Scientist: The target is a Rieske 2Fe-2S domain-containing protein from an Anaerolineales bacterium.

Target sequence: MTMWLPAGLTPTQLNADAPTPIDLGGQSLLLLLADDEPMAISRTCPHAAADLTTGDLYRRRITCPKHGYKFDLESGRCLYPADENYRLRRYAVELRAGLIWIQLPDGA

Starting minibinder: GRSRRDRRVERRAERRAERYTRMVGDALRRLIRNAGFTAEEAIELLREAFEEEFPGLPEALERFLREARRIARQ

In silico complex, binder last:
């Protein structure tokens, strides 16, 4: 099951050029802007658990700083290397009264 | 009385409400520290969210508010 939790941030508090790391609901997350859209992903790269905090943001893509894996932020698909099946873990985001809310797992 | 199915649904909602309560601290602190909410405003926002997500659980709401107030005083 999931539940919605407030991140306690507005979109204007996010950096257009870099992810913002937060802990919320027992998860280590990154909030970021993808073409001005707030998005939430796991801080951990699905390939080898590298920290994505310093990953390069370009348009709707993030590049893992350790092994250079590239992921589409909208779908989570691995874009590079082309034949990999790793998926970036993403979390649903809503704006409620101008604040960022994130849908997270509610247990364990 | 309520059916076995209704009681199972209610127990699940109570467990979810208790997990929500345990997770609220980081969000509450960030609302106050980063979004400029007073403690009272942050608690009211979370009360509204709790009631929307967990309707009809007054004892769980009381426990939620007690915990939120405790955290806001820190």
């Amino acid at each position: 099951m999931t539940m919605w939790l407030p991140a306690g941030l507005t979109p204007t508090q996010l950096n257009a050029d870099a992810p913002t790391p937060i802990d919320l609901g027992g998860q280590s997350l990154l909030l970021l802007l993808a073409d001005d859209e707030p998005m939430a992903i796991s801080r951990t790269c699905p390939h080898a658990a590298a920290d994505l905090t310093t990953g390069d943001l370009y348009r709707r893509r993030i590049t893992c700083p350790k092994h250079g894996y590239k992921f589409d932020l909208e779908s989570g698909r691995c874009l590079y290397p082309a034949d990999e099946n790793y998926r970036l873990r993403r979390y649903a985001v809503e704006l409620r009264a101008g604040l960022i809310w994130i849908q997270l797992p509610d247990g364990a | 009385g309520r059916s076995r199915r209704d009681r199972r649904v209610e127990r699940r909602a109570e467990r979810r409400a208790e997990r929500y309560t345990r997770m609220v601290g980081d969000a509450l602190r960030r609302l106050i520290r980063n979004a400029g909410f007073t403690a009272e405003e942050a608690i009211e926002l979370l009360r509204e969210a709790f009631e929307e997500e967990f309707p009809g659980l007054p004892e769980a709401l009381e426990r939620f508010l007690r915990e939120a107030r405790r955290i806001a005083r820190q």

Colleague: All structures and effects on binding discussed here are computed predictions, not laboratory measurements.

Scientist: What does R19->Q/Y20->I/R30->F, in the binder's first helix, do?

Colleague: Predicted affinity decreases. In the starting design, our reference, R19 forms a salt bridge with target D106, Y20 rests against target M3 and L5, and R30 hydrogen-bonds to the target backbone at A7 and D23. The variant has no reliable placement, and no single replacement can be blamed.

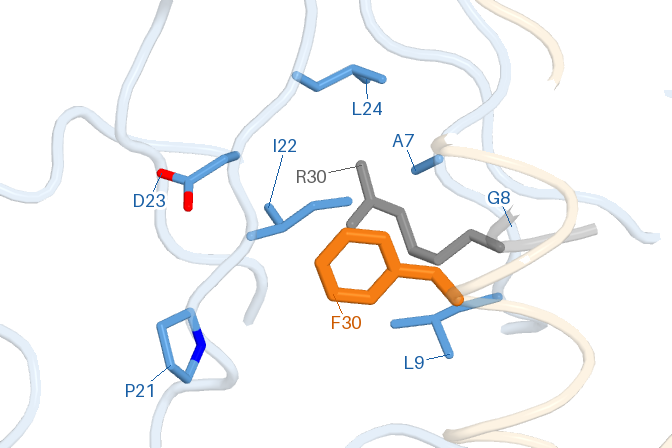
R30->F near target A7, G8 and D23, with the old side chain gray, the new one orange and target residues blue. Only one of the repeated predictions is pictured each time, with dashes for its possible hydrogen bonds; the description keeps to bonds found in a majority of the models.

Scientist: And Y20->V/A27->Y/A49->I, spanning both helices?

Colleague: This variant is predicted to bind much more weakly. The original A27 and A49 sit against target P6 and W101, respectively. Larger side chains might crowd those spots while valine shortens the reach of position 20, but the new arrangement is uncertain.

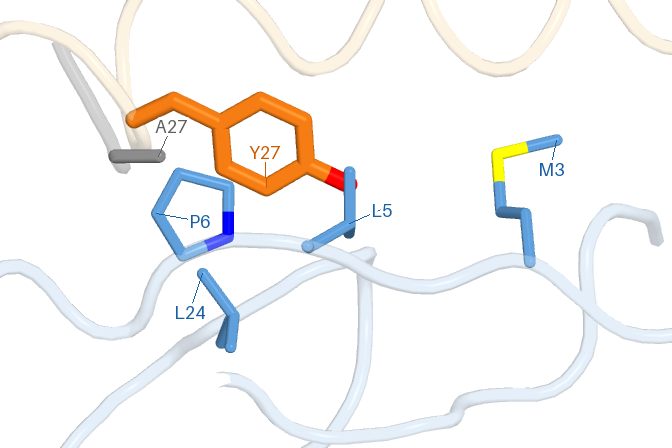
A27->Y near target L5 and P6, with the variant overlaid on the reference pose.

Scientist: What about reversing a charge in the first helix with D26->K?

Colleague: That is predicted to weaken binding. Binder D26 only grazes target D23. Lysine might seem a natural partner for that acid, yet the variant cannot be placed with confidence, and the contacts do not explain why.

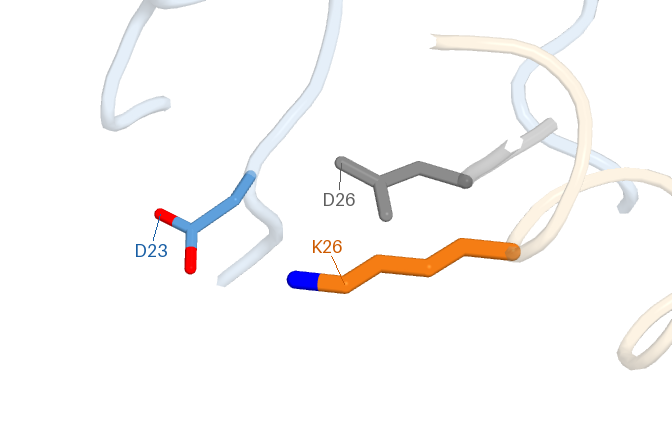
D26->K beside target D23.

Scientist: How does R19->L/Y20->T/A49->K fare?

Colleague: Predicted affinity decreases sharply, and no dependable pose emerges. Leucine cannot reproduce the salt bridge to target D106, threonine offers target M3 and L5 less surface, and lysine puts a long, charged chain where alanine meets target W101. Any of these could contribute.

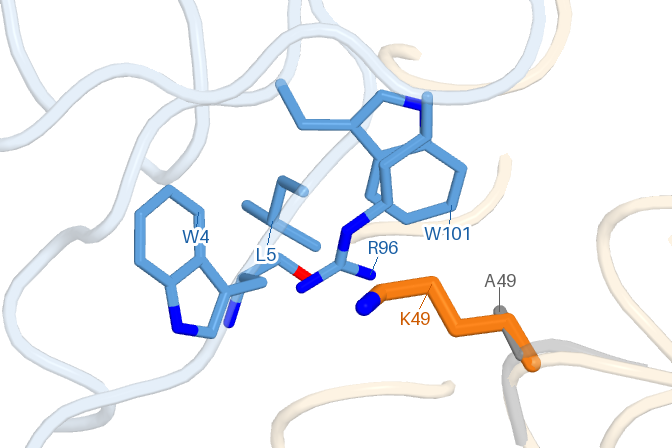
A49->K near target R96 and W101, with the variant overlaid on the reference pose.

Scientist: What happens with R12->F/D26->H/R30->L, along the first helix?

Colleague: It is predicted to bind more weakly. In the reference, R12 lies against target M1, D26 is near target D23, and R30 bonds to the target backbone. Leucine's side chain cannot make such hydrogen bonds, a plausible cost, though the variant's contacts are unresolved.

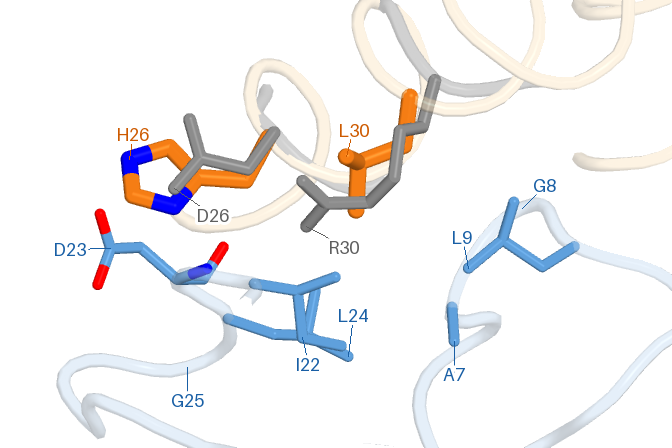
R30->L and D26->H near target A7, G8 and D23.

Scientist: And A27->S, in the same helix?

Colleague: Predicted affinity increases greatly, and this becomes the reference. Serine keeps alanine's packing against target P6 and adds a hydrogen bond to the backbone of that strand residue. The likely advantage is a hydroxyl that reaches a polar partner with very little added bulk.

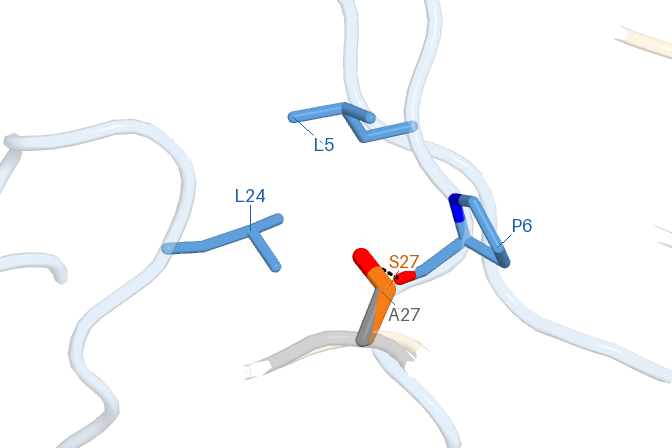
A27->S beside target L5, P6 and L24.

Scientist: With S27 carried forward, what does nearby V24->A do?

Colleague: Predicted affinity is essentially unchanged, so the reference keeps valine. Both side chains only brush target L5, suggesting that this position contributes little directly. Elsewhere, binder M23 gains contact with target L104, while binder R30 loses target I22.

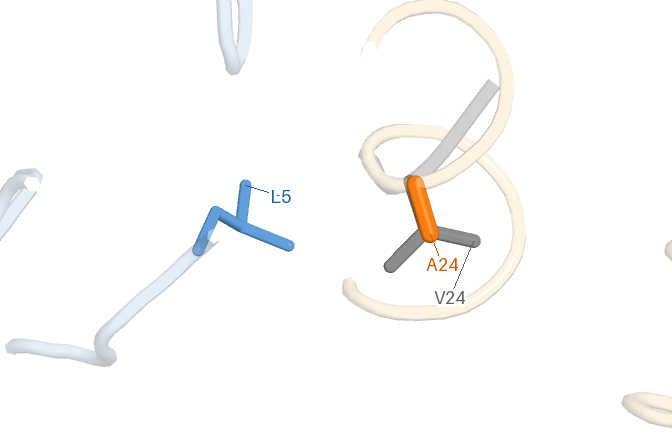
V24->A beside target L5.

Scientist: What about A35->E, toward the end of the first helix?

Colleague: It is predicted to weaken binding substantially. Alanine hardly reaches target G8 and L99, whereas glutamate hydrogen-bonds to target Q13 and the T10 backbone and presses against T10 and L99. However, binder R30 loses target I22, and binder N34 loses target L9. That disturbance, or the cost of partly burying a charge, may outweigh the new bonds.

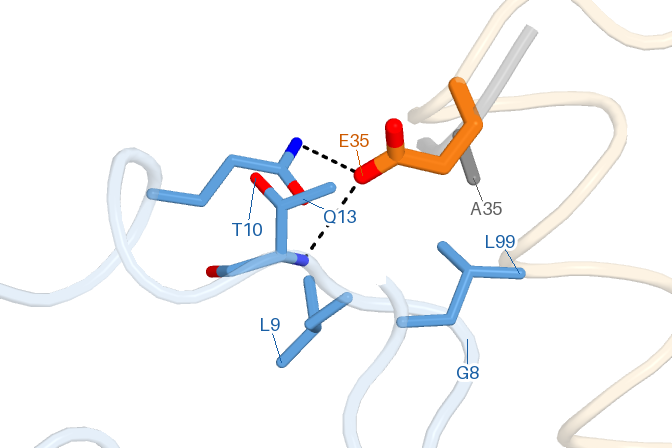
A35->E among target T10, Q13 and L99.

Scientist: How do the replacements R16->K/Y20->F/L46->I compare?

Colleague: Predicted affinity decreases. Lysine keeps the hydrogen bond to the target T2 backbone but loses the salt bridge to target D106. Phenylalanine still covers target M3 and L5, but lacks the hydroxyl and the bond to the target W4 backbone that Y20 makes in this reference. Isoleucine retains contact with target P6, while binder F37 and L45 lose target L99 and W101. Even chemically similar replacements can shed interactions, though their separate costs are unknown.

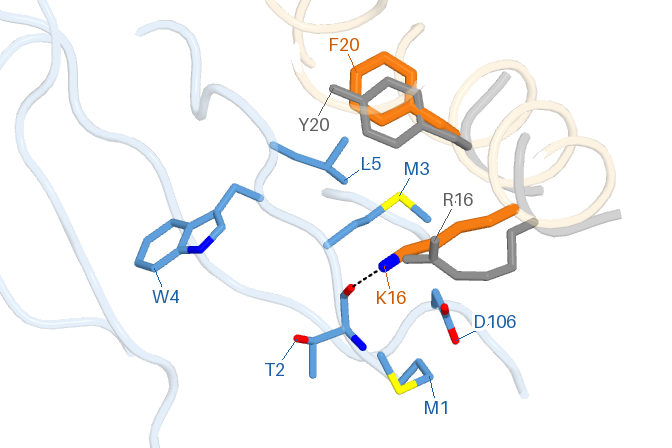
Y20->F and R16->K near target T2, M3, W4 and D106.

Scientist: And R16->L by itself?

Colleague: Predicted binding stays about level, and the reference stands. Leucine makes no persistent target contact, giving up arginine's interactions with target M1, T2, M3 and D106. Other contacts shift, including a new backbone hydrogen bond between binder M23 and target G25, which may compensate. R16 seems more dispensable than its contacts suggest.

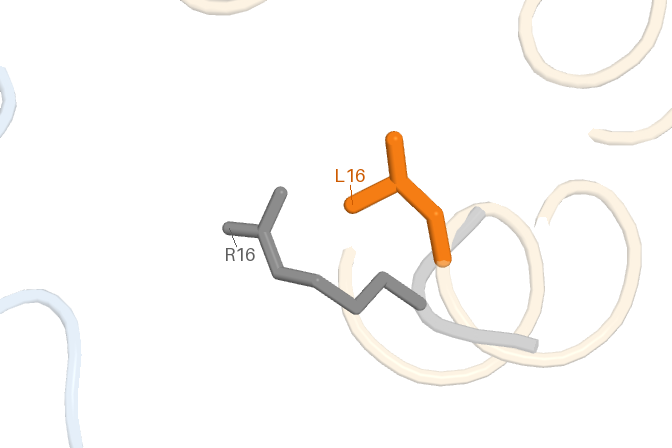
R16->L, with the old binder overlaid on the new pose and no target residue near enough to draw.

Scientist: What comes of Y20->S/D26->L/R30->N?

Colleague: The variant is predicted to bind far more weakly. In the reference, Y20 and R30 reach the target backbone at W4, A7 and D23, and D26 leans on target D23. Serine and asparagine may be too short to span those gaps, but there is no trustworthy pose to confirm it.

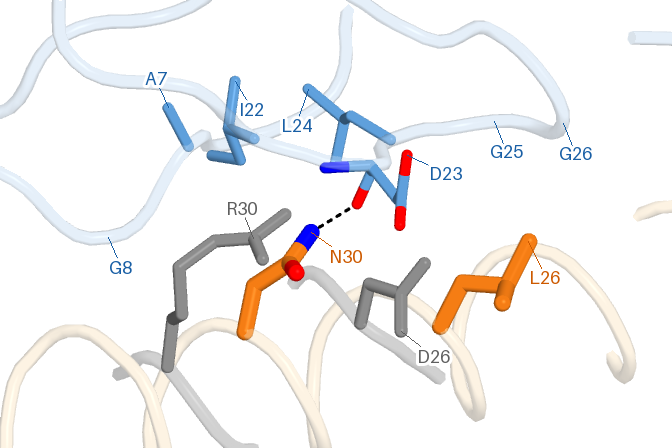
R30->N and D26->L near target A7, I22 and D23.

Scientist: How about M23->F/E53->D/F54->L, in the first helix, second helix and a loop?

Colleague: Together they are predicted to weaken binding. F23 meets the same target residues as methionine: M3, L5, G25 and D106. The smaller D53 and L54 lose a faint contact with target T2 and packing against target M3, respectively, and binder Y20 loses target L5. Poorer coverage of this strand may be responsible.

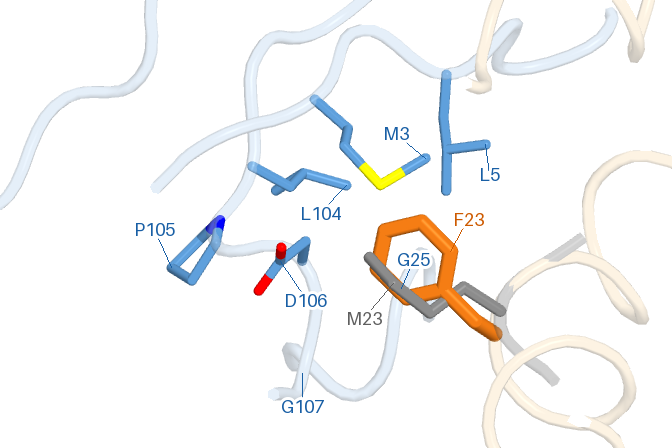
M23->F among target M3, L5, G25 and D106.

Scientist: What is the effect of Y20->P/S27->I/L45->A?

Colleague: Predicted affinity decreases steeply, leaving the binder's placement uncertain. Proline removes tyrosine's ring and tends to disrupt helices, isoleucine lacks serine's hydroxyl for bonding to target P6, and alanine offers target W101 less surface than leucine. Their effects cannot be separated here.

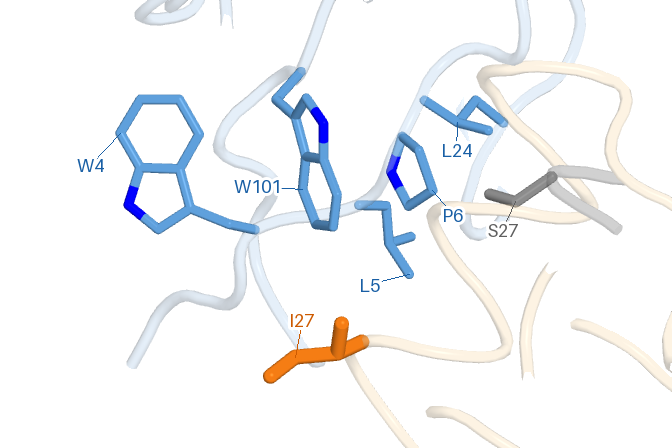
S27->I near target L5 and P6, with the variant overlaid on the reference pose.

Scientist: And F37->Y, in the loop between the helices?

Colleague: This one is predicted to bind more weakly. Both rings lie against target L99, so the contacts offer no clear explanation. The added hydroxyl may simply be poorly accommodated there.

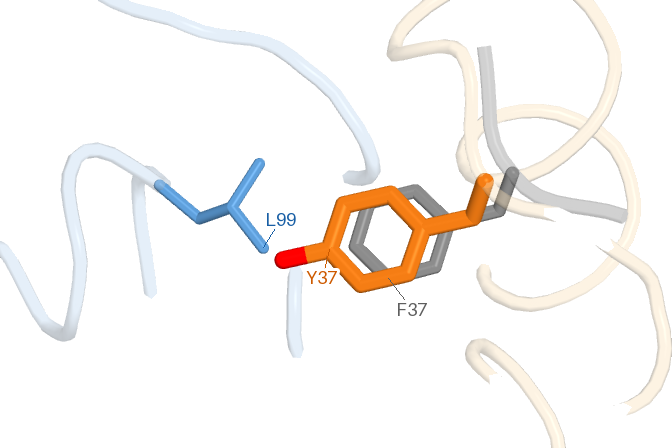
F37->Y beside target L99.

Scientist: What does Y20->M do alone?

Colleague: It is predicted to weaken binding greatly, with no convincing pose remaining. Tyrosine combines a broad ring against target M3 and L5 with a hydrogen bond to the target W4 backbone. Methionine has neither ring nor hydroxyl, so this isolated replacement suggests that hydrophobicity alone is insufficient.

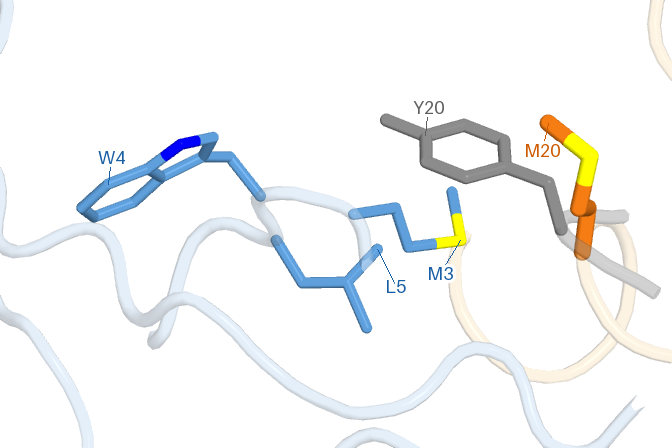
Y20->M beside target M3, W4 and L5.

Scientist: Back in the loop, how does F37->M fare?

Colleague: Predicted affinity holds roughly steady, and the reference is unchanged. Methionine lacks phenylalanine's sustained contact with target L99, while binder L31 gains contact with target P6. An aromatic ring at position 37 therefore appears optional.

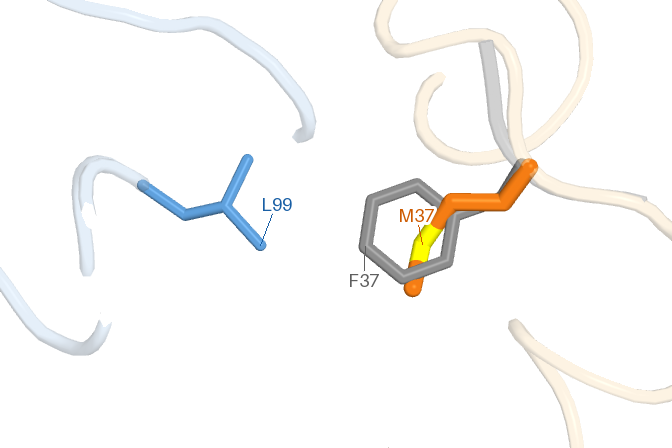
F37->M near target L99.

Scientist: What about R30->P, within the first helix?

Colleague: There is a large decrease in predicted affinity. Proline still touches target G8 but loses arginine's packing against target I22 and its bonds to the target backbone at A7 and D23. It may also distort the helix. New contacts elsewhere, such as binder D26 with target L24, apparently cannot compensate.

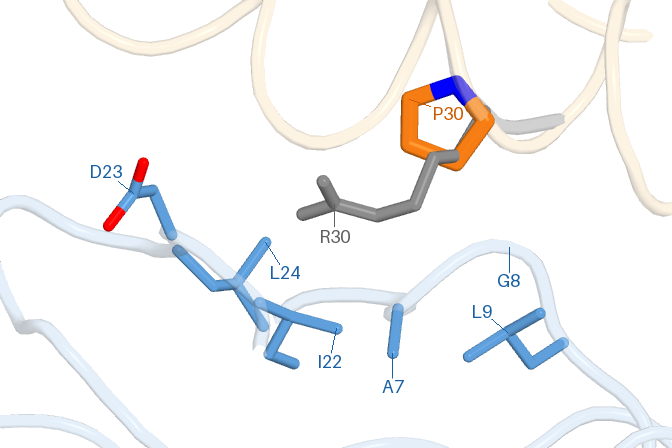
R30->P near target A7, G8, I22 and D23.

Scientist: And R19->N/F37->M/F54->Y?

Colleague: The variant is predicted to bind more tightly and becomes the reference. N19 gives up the salt bridge to target D106 but keeps the hydrogen bond to its backbone and adds packing against target A108. M37 lets go of target L99, and Y54 only skims target M3, where phenylalanine packed. Binder L31 gains target P6, while binder M23 loses target L5. Since F37->M alone is about neutral, the gain probably involves the other replacements or the combination.

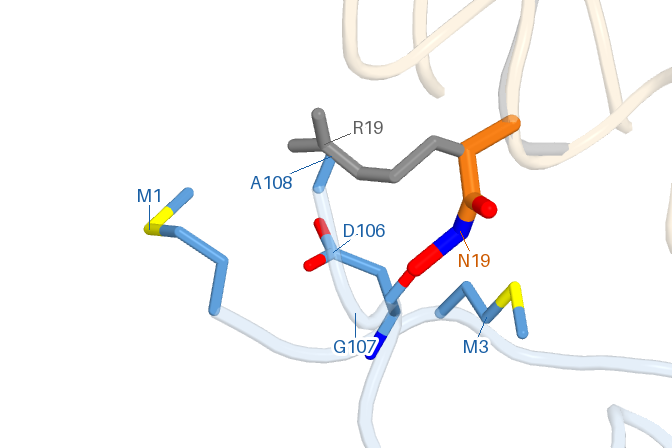
R19->N near target D106, G107 and A108.

Scientist: Which design is best overall?

Colleague: The one carrying R19->N/A27->S/F37->M/F54->Y. It is predicted to bind much more tightly than the start, with a confidently modelled interface.

Final sequence: GRSRRDRRVERRAERRAENYTRMVGDSLRRLIRNAGMTAEEAIELLREAFEEEYPGLPEALERFLREARRIARQ

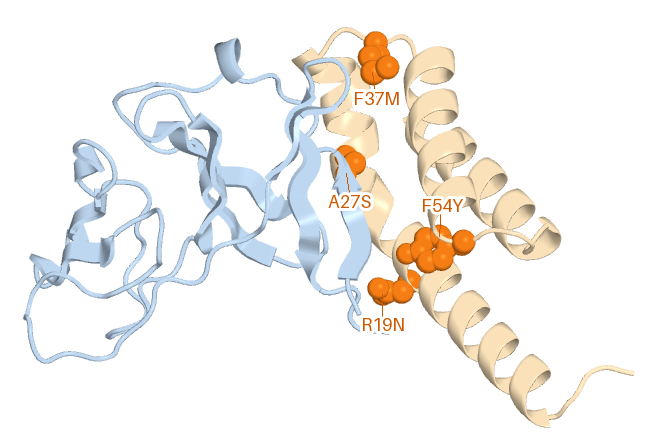
The final complex, with the target pale blue, the binder pale orange and side chains that differ from the start as orange spheres.

Scientist: So what does this target want from a binder?

Colleague: The predictions favor a first helix that hydrogen-bonds to the target's backbone while covering nearby nonpolar side chains. That means a small hydroxyl at binder position 27 for target P6, tyrosine at 20 for target M3, W4 and L5, and the long reach of arginine at 30 for target A7 and D23.

Around these, binder M23 and L31 supply hydrophobic packing, L45 and A49 meet target W101, and L46 meets target P6, although their individual contributions are untested. Asparagine at binder position 19 fits beside target D106 and A108, at least together with M37 and Y54, and neither salt bridge to D106 appears individually essential.

On the binder, the predictions disfavor replacing Y20 or R30, and they disfavor lysine at 26, glutamate at 35 and tyrosine at 37. Bulky side chains at 27 and 49 also look best avoided, though that evidence comes only from combined replacements.